# Tuning a nanobody against a SufE family protein

The starting design was a 116-residue nanobody, modelled against a largely helical face of a SufE family protein from Candidatus Karelsulcia muelleri.

Target sequence: MNSHSLIHREKQILHIFSTLKSKKNISKYLIYVGKKINYSPFFLNKNNLLSGCQTKIWLFFFYKKKYLFILSYSDSIIIRALTFFLTKIYSNNLPLNIINYSSVLLKNKILKSFFSNQKNNALQIIINRIRYQAVKSLI

Starting nanobody: QVQLVESGGGLVQPRGSLRLSCAASGFTVNDALTSWYRQAPGKEREMVSTILPGDNTTNYSDSVKGRFTISRDNAKNTVYLHMNSLKPEDTAVYYCNATLMLPGPWGQGTQVTVSS

Predicted complex (target, then binder):
């Protein structure tokens, strides 16, 4: 259990991208990661599908004791990888810690460029959905 | 158990050459993003070079471009840093680090000393 680690996890993930420097290198790495992400057909139903995104993004939530766990998938390889990294920042945490955390991933200029103006909302929609789930578990 | 071990450091004259090795165990080095860093006494650790998994794309800091070459030998499960035209400013402990999809292990470091 590492409820204080969200900022540490995000720093580690952002550091990976800083070593790649260019959008080209980051794209190659995101494609590599996205191809390795497995999915279960059980998760790929419309109840798990995020609304408001042009790219299909699925989020699946479950609790183990008090901890919220998050699985994700997308039909876009690059978005699949980015969503994976985002869920790894938040997943396996207490809901209160999730609600109180503000990710800076969206503010990274190179990563932001993988989301078009239509798709810039995707990461924010994902974060909002995660926070909503965490709030619900406290009610 | 996932592990990285650096070797090949030593004392070398200016304009000399060294080859550092980063031997991986417990994982396949071709699956990892592998980076070389260095840290001189009293300085912050800095990235030197990176090699991407699978396709051998490489990246270098400006301070080493044209002098250093990173490479991977999948048969030996090892990443190399070939250092040429060495300068006293290259004196540092050199570390390798692997990322497999999430941040992974660091080696313990190998000392490179370039005599003034």
């Amino acid at each position: 259990m590492n409820s204080h680690s969200l900022i540490h996890r995000e720093k580690q993930i952002l550091h990976i991208f800083s070593t790649l420097k260019s959008k080209k290198n980051i794209s190659k790495y995101l494609i590599y990661v996205g191809k390795k992400i497995n999915y279960s057909p059980f998760f790929l139903n419309k109840n798990n599908l995020l609304s408001g995104c042009q790219t299909k993004i699925w989020l699946f939530f479950f609790y183990k004791k008090k901890y919220l766990f998050i699985l994700s998938y997308s039909d876009s390889i690059i978005i699949r990888a980015l969503t994976f990294f985002l869920t790894k920042i938040y997943s396996n945490n207490l809901p209160l810690n999730i609600i109180n955390y503000s990710s800076v991933l969206l503010k990274n200029k190179i990563l932001k460029s993988f989301f078009s103006n239509q798709k810039n909302n995707a990461l924010q929609i994902i974060i909002n959905r995660i926070r909503y789930q965490a709030v619900k578990s406290l009610i | 158990q996932v592990q990285l071990v650096e070797s090949g450091g030593g004392l070398v004259q200016p304009r000399g050459s060294l080859r550092l090795s980063c031997a991986a165990s417990g994982f396949t080095v071709n699956d990892a993003l592998t980076s070389w860093y260095r840290q001189a006494p009293g300085k912050e650790r800095e990235m030197v070079s990176t090699i991407l998994p699978g396709d051998n794309t490489t990246n270098y800091s400006d301070s080493v471009k044209g002098r250093f070459t990173i490479s991977r030998d999948n048969a030996k499960n090892t990443v190399y840093l070939h250092m040429n035209s060495l300068k006293p400013e290259d004196t540092a402990v050199y570390y390798c680090n692997a990322t497999l999809m999430l941040p992974g292990p660091w080696g313990q470091g190998t000392q490179v000393t370039v005599s003034s």

Numbering runs sequentially along each chain, not by an antibody scheme. CDR1 and CDR2 lay along the target's Thr19 to Tyr32 stretch, CDR3 reached from its Gln12 and Ile16 across to Phe84, Phe85 and Lys88, and the binder's framework Tyr37 hydrogen-bonded to the target's His15.

Every structure and outcome here came from computational prediction, with no assay behind it. Each candidate was made from the running best and compared with it.

## 1. Asp31Met and Met101Gln

In CDR1, Asp31 hydrogen-bonded to the target's Tyr32. In CDR3, Met101 rested against the target's Val33, Lys36 and Phe84. Replacing both was predicted to weaken binding greatly, and the model could not place the candidate reliably. Losing an acid near a lysine and putting an amide in a greasy patch were both plausible costs.

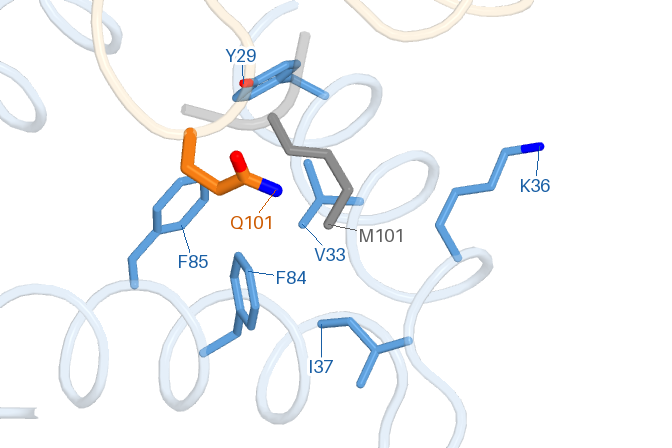
Met101Gln near the target's Val33, Lys36 and Phe84, with the old side chain gray, the new one orange and target residues blue. In every panel, a dashed line is a polar contact in that particular model; only those that persist from model to model count as bonds in the text.

## 2. Asn59Gln and Thr99Leu

CDR2's Asn59 hydrogen-bonded to the backbone of the target's Thr19 and touched Lys21, while CDR3's Thr99 leaned on Ile16. This candidate scored far below the starting design, with no dependable pose. Glutamine's extra carbon may have displaced the amide from its partner, or leucine may have fitted poorly.

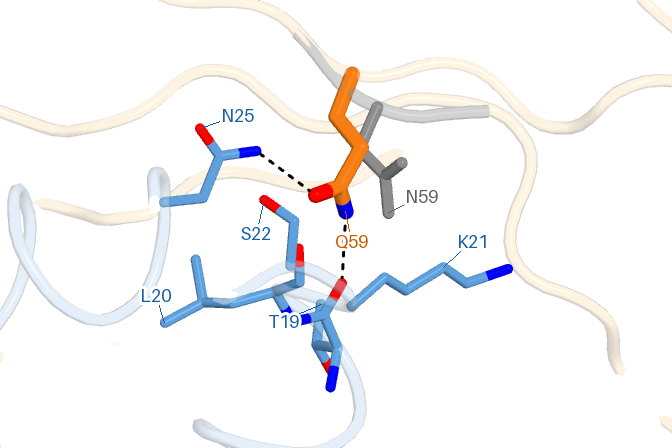
Asn59Gln beside the target's Thr19, Leu20 and Lys21.

## 3. Asp55Leu and Leu102Ile

Asp55 in CDR2 only grazed the target's Lys28, and Leu102 in CDR3 lay against Phe85 and Lys88. The modelled interaction got much weaker, and its geometry became uncertain. Even a lightly touching acid can attract a lysine, and isoleucine branches closer to the backbone than leucine, so either change could have mattered.

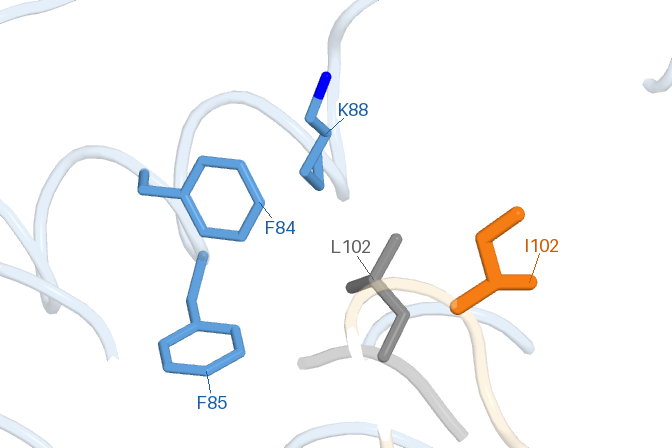
Leu102Ile, overlaid on the earlier design's pose, near the target's Phe84, Phe85 and Lys88.

## 4. Asp55Tyr and Thr99Leu

Here an aromatic ring replaced the acid at the edge of the target's Lys28, and leucine again replaced the threonine on Ile16. By the model, the result was far less likely to bind. No clear pose emerged, and since each change repeated a suspect feature of an earlier candidate, the cause stayed open.

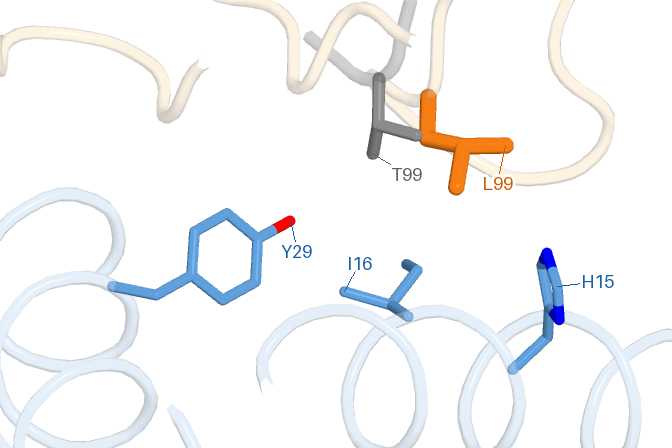
Thr99Leu near the target's His15, Ile16 and Tyr29.

## 5. Thr57Val and Thr99Val

CDR2's Thr57 touched and hydrogen-bonded to the target's Lys28, and Thr99 contacted Ile16. Turning both into valine was predicted to impair binding severely, leaving no trustworthy placement. Valine keeps threonine's shape but lacks its hydroxyl, which probably mattered more at 57, where that group had a partner.

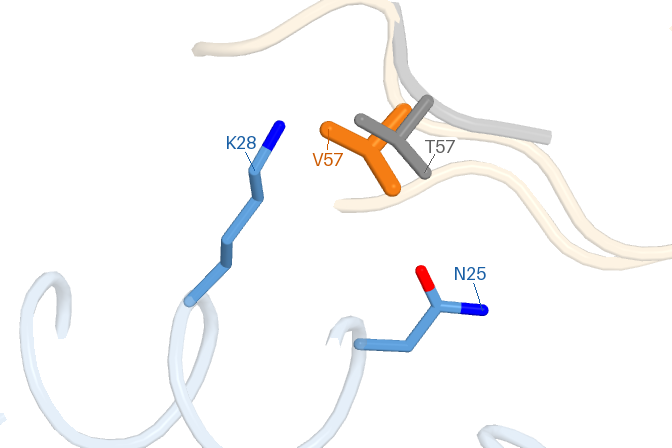
Thr57Val beside the target's Asn25 and Lys28.

## 6. Leu33Ile and Met101Phe

Leu33 in CDR1 nestled against the target's Leu20 and Tyr29, and Met101 against Val33, Lys36 and Phe84. The pair scored far below the starting design, and the model settled on no arrangement. Both positions stayed hydrophobic, which suggested that shape or flexibility mattered for at least one.

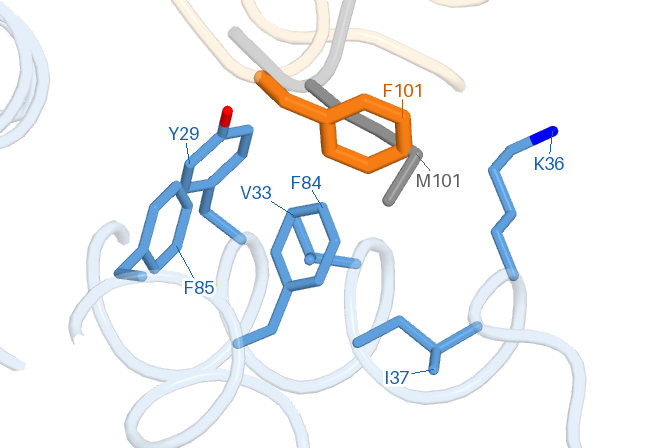
Met101Phe among the target's Tyr29, Val33, Lys36 and Phe84.

## 7. Asp31Glu and Thr99Asn

This candidate lengthened the acid that hydrogen-bonded to the target's Tyr32 and swapped the threonine on Ile16 for an amide. It was predicted to strengthen binding and became the running best. Glu31 kept a backbone hydrogen bond to Tyr32 and formed a salt bridge with Lys36, while Asn99 still touched Ile16. The longer reach to the lysine was a likely contributor, though neither change was tested alone.

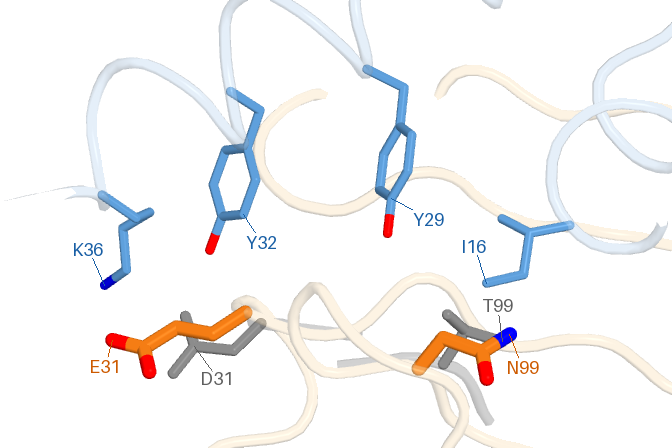
Asp31Glu and Thr99Asn with the target's Ile16, Tyr29, Tyr32 and Lys36.

## 8. Leu52Val and Leu102Val

In the running best, CDR2's Leu52 contacted the target's Leu20 and Asn25, and Leu102 contacted Phe84 and Lys88. With both shortened, the modelled interaction weakened sharply and no reliable pose remained. Valine may have been too short to reach one or both surfaces.

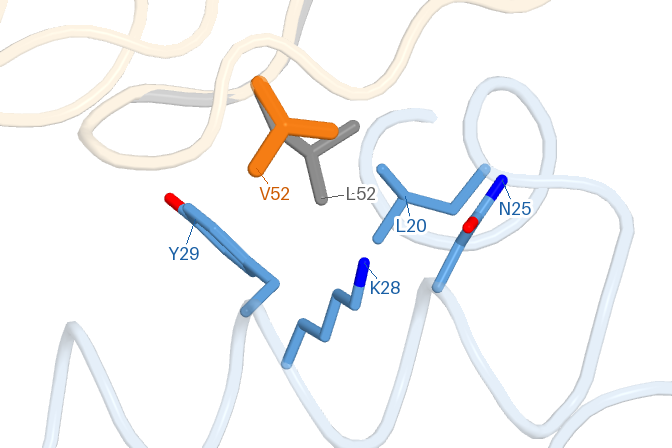
Leu52Val, overlaid on the earlier design's pose, near the target's Leu20, Asn25, Lys28 and Tyr29.

## 9. Thr57Leu and Pro103Phe

Thr57 hydrogen-bonded to the target's Lys28, and CDR3's Pro103 sat against Gln12 and Ile16. These larger hydrophobic replacements made the nanobody much less likely to bind, by the model, and its position was unresolved. As in candidate 5, the hydroxyl facing Lys28 was gone, though a bulky ring at 103 could also have interfered.

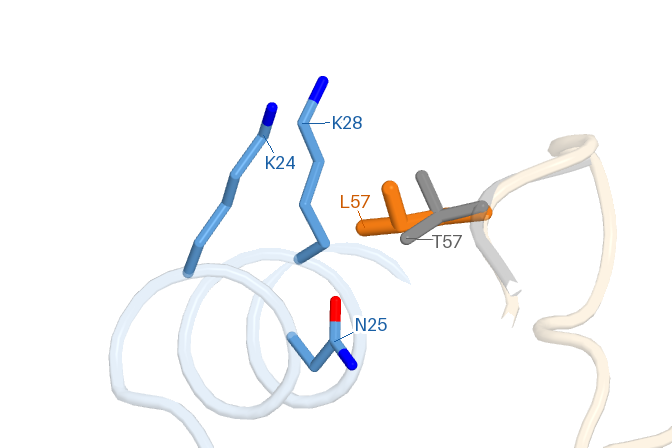
Thr57Leu near the target's Lys24, Asn25 and Lys28.

## 10. Asn99Tyr and Leu102Ile

Asn99 touched the target's Ile16, and Leu102 its Phe84 and Lys88. This combination scored below the running best. Tyr99 spread across Ile16, Tyr29 and Phe85, but Ile102 only brushed Lys88. The binder's Pro103 also lost Ile16, and its Leu52 lost Asn25. The ring may have gained its contacts at its neighbors' expense, or isoleucine may have suited 102 poorly.

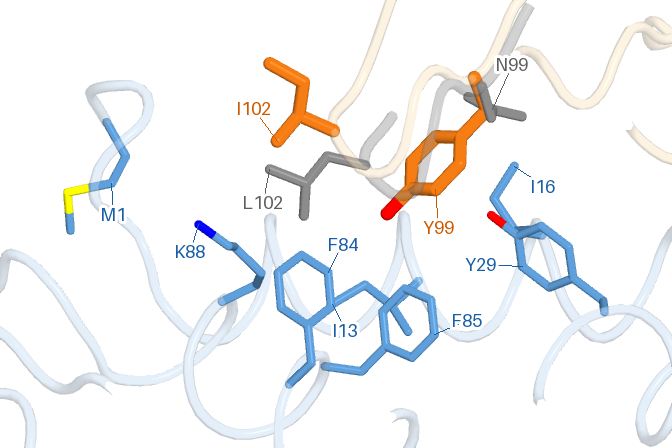
Asn99Tyr and Leu102Ile with the target's Ile16, Tyr29, Phe84, Phe85 and Lys88.

## 11. Asn99Val and Pro103Asn

Both old residues touched the target's Ile16, and Pro103 also met Gln12. The changes were predicted to improve binding and were carried forward. Val99 stayed on Ile16, whereas Asn103 had no consistent partner. Nearby, Met101 gained a backbone hydrogen bond to the target's Tyr29, and Leu102 regained Phe85, perhaps because removing proline let the loop resettle. Valine's acceptance here pointed toward Thr57Val as the trouble in candidate 5, although the background differed.

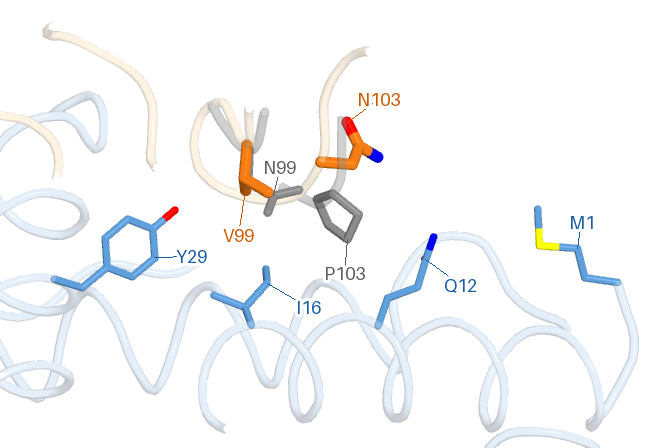
Asn99Val and Pro103Asn near the target's Gln12, Ile16 and Tyr29.

## 12. Thr50Ile and Asn59Gln

CDR2's Thr50 made only glancing contact with the target's Thr19, while Asn59 hydrogen-bonded to that residue's backbone and touched Lys21. A large drop in predicted binding followed, with no credible pose. Gln59 had now featured in two steep declines, making it suspect, but added bulk at 50 was another possible cause.

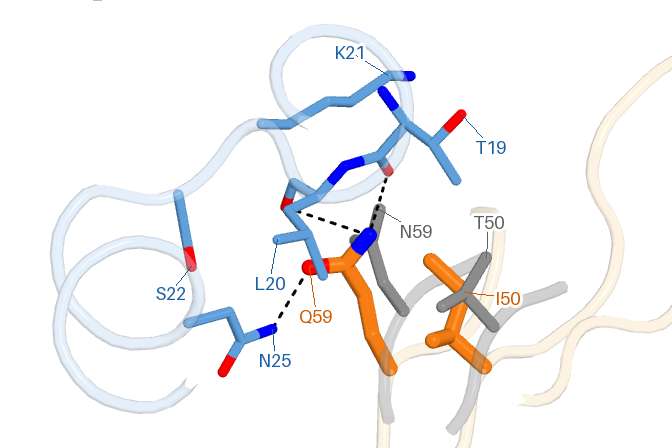
Asn59Gln and Thr50Ile near the target's Thr19, Leu20 and Lys21.

## 13. Asn30His and Met101Tyr

CDR1's Asn30 skimmed the target's Tyr32. Met101 made its backbone hydrogen bond to Tyr29 and lay against Lys36 and Phe84. The modelled interaction got weaker. His30 remained peripheral, Tyr101 kept only Phe84, and Glu31 lost its backbone bond to Tyr32. A rigid ring probably could not follow the path of the flexible methionine.

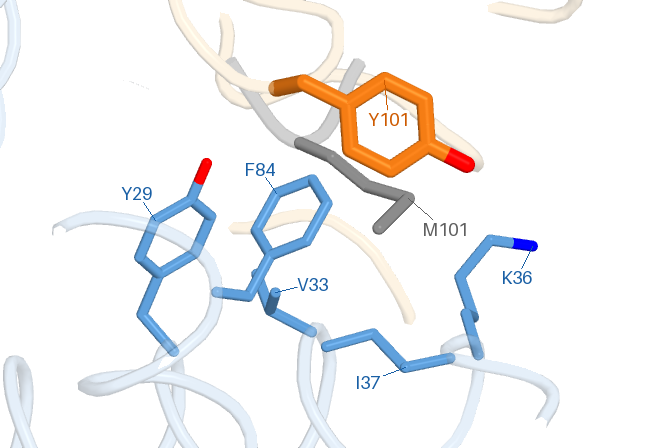
Met101Tyr among the target's Tyr29, Val33, Lys36 and Phe84.

## 14. Glu31Tyr and Leu52Trp

Glu31 held the target's Tyr32 through a backbone hydrogen bond, and Leu52 touched Leu20, Asn25 and Lys28. With aromatics at both positions, the candidate scored far below the running best and could not be placed with confidence. Tryptophan may have overfilled the leucine's site, while tyrosine removed the negative charge near Lys36.

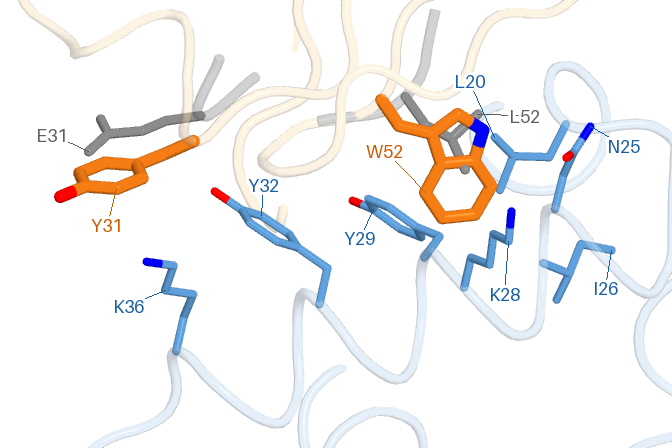
Leu52Trp and Glu31Tyr with the target's Leu20, Asn25, Lys28, Tyr32 and Lys36.

## 15. Asn30Ala and Leu102Tyr

Asn30 sat at the fringe of the target's Tyr32, and Leu102 covered Phe84, Phe85 and Lys88. By the model, this candidate was more likely to bind, and it became the running best. Ala30 stayed marginal, Tyr102 kept leucine's partners, and Glu31 recovered its salt bridge to Lys36, which had lapsed. Tyrosine plausibly suited a patch of aromatic rings edged by lysine, but Ala30 may have helped its neighbor Glu31.

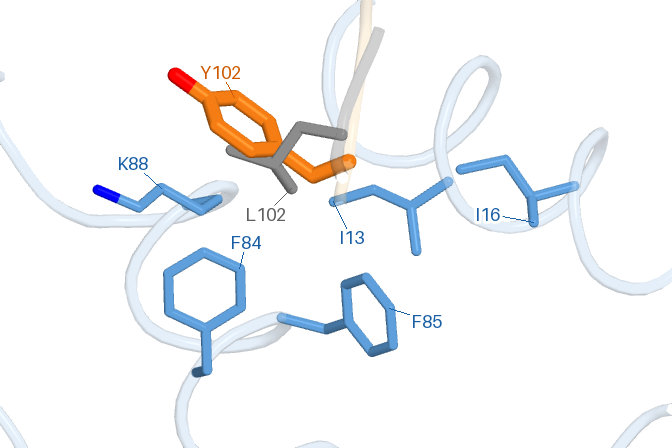
Leu102Tyr near the target's Phe84, Phe85 and Lys88.

## 16. Leu33Phe and Asp55Trp

Leu33 lay against the target's Leu20 and Tyr29, and Asp55 by now formed a salt bridge with Lys28. The larger residues were predicted to weaken binding drastically, and the pose became unreliable. Tryptophan could not replace the charge pair, and phenylalanine may have crowded a site that leucine already filled.

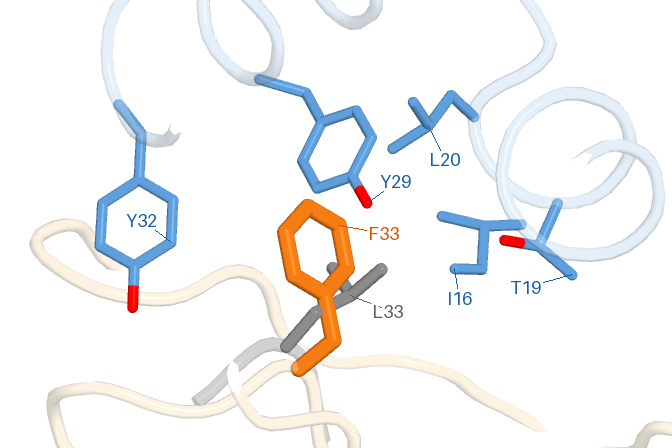
Leu33Phe near the target's Thr19, Leu20 and Tyr29.

## 17. Thr50Gly and Asn59Trp

Thr50 lightly touched the target's Thr19, and Asn59 hydrogen-bonded to its backbone. The modelled interaction got stronger, and both changes were kept. Gly50 made no lasting contact, but Trp59 preserved the hydrogen bond while covering Thr19, Leu20 and Asn25. Glycine may have cleared room for the indole, which offers both an NH donor and a broad face.

Other contacts shifted too. The binder's Leu33 gained Thr19, its Tyr37 moved a hydrogen bond from His15 to Thr19, and its Leu52 traded Leu20 for Lys28. Glu31's salt bridge lapsed again.

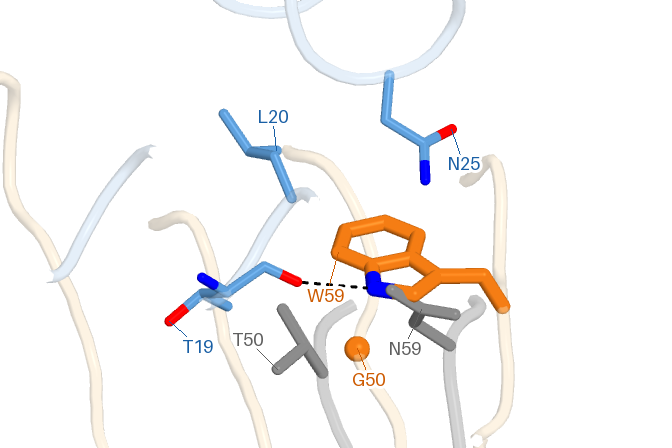
Asn59Trp and Thr50Gly beside the target's Thr19, Leu20 and Asn25.

## 18. Pro53Val and Tyr102Phe

CDR2's Pro53 rested on the target's Tyr29 and Tyr32, and Tyr102 on Phe84, Phe85 and Lys88. This candidate scored far below the running best. Val53 kept only Tyr32, Phe102 exchanged Phe85 for Ile13, and Met101 lost the target's Val33. Proline's ring may have been important for shaping CDR2, but these modest shifts did not fully explain so large a drop.

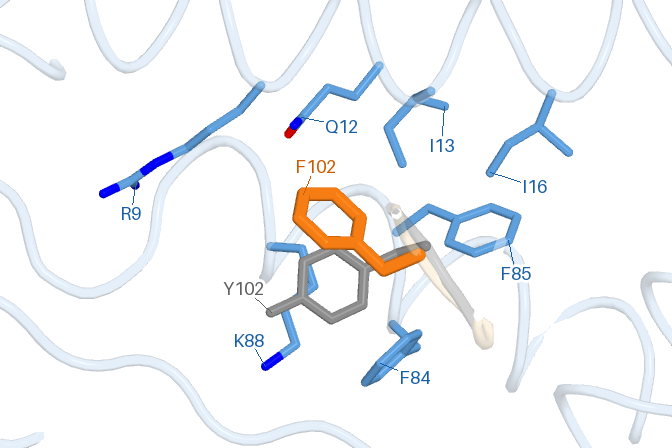
Tyr102Phe near the target's Ile13, Phe84, Phe85 and Lys88.

## What this target wants

Candidate 17 was the overall best, scoring far above the start with a confidently predicted interface. It carried Asn30Ala, Asp31Glu, Thr50Gly, Asn59Trp, Thr99Val, Leu102Tyr and Pro103Asn.

Final nanobody: QVQLVESGGGLVQPRGSLRLSCAASGFTVAEALTSWYRQAPGKEREMVSGILPGDNTTWYSDSVKGRFTISRDNAKNTVYLHMNSLKPEDTAVYYCNAVLMYNGPWGQGTQVTVSS

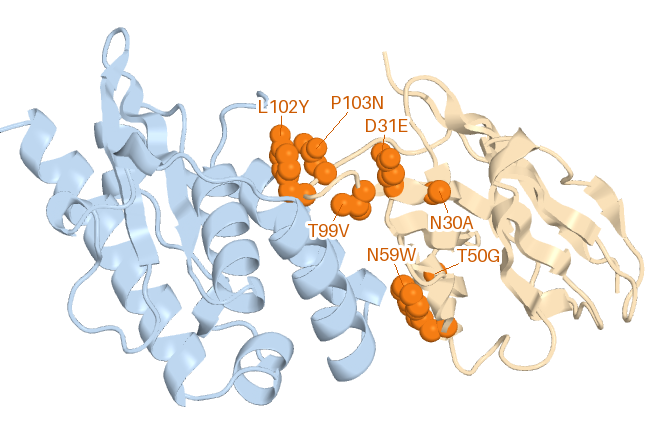
The final complex, with the target pale blue, the binder pale orange and side chains that differ from the start as orange spheres.

Because changes came in pairs, the lessons for single positions are inferences. The predictions favored a closely fitted hydrophobic center, with the binder's Leu33, Leu52 and Pro53 around the target's Tyr29. Beside it, they favored tryptophan at 59, paired with glycine at 50, to cover the target's Thr19 and Leu20 while keeping a hydrogen bond.

In CDR3, they favored a compact residue at 99 against the target's Ile16, flexible methionine at 101 along Val33, Lys36 and Phe84, and tyrosine at 102 over Phe84, Phe85 and Lys88. Polar partners suited the rim: Asp55 and Thr57 for the target's Lys28, and Glu31 near Tyr32 and Lys36, although its salt bridge came and went.

The predictions argued against hydrophobic replacements at 31, 55 or 57, against reshaping 33, 52, 53 or 101, and against leucine or tyrosine at 99, glutamine at 59, and isoleucine or valine at 102.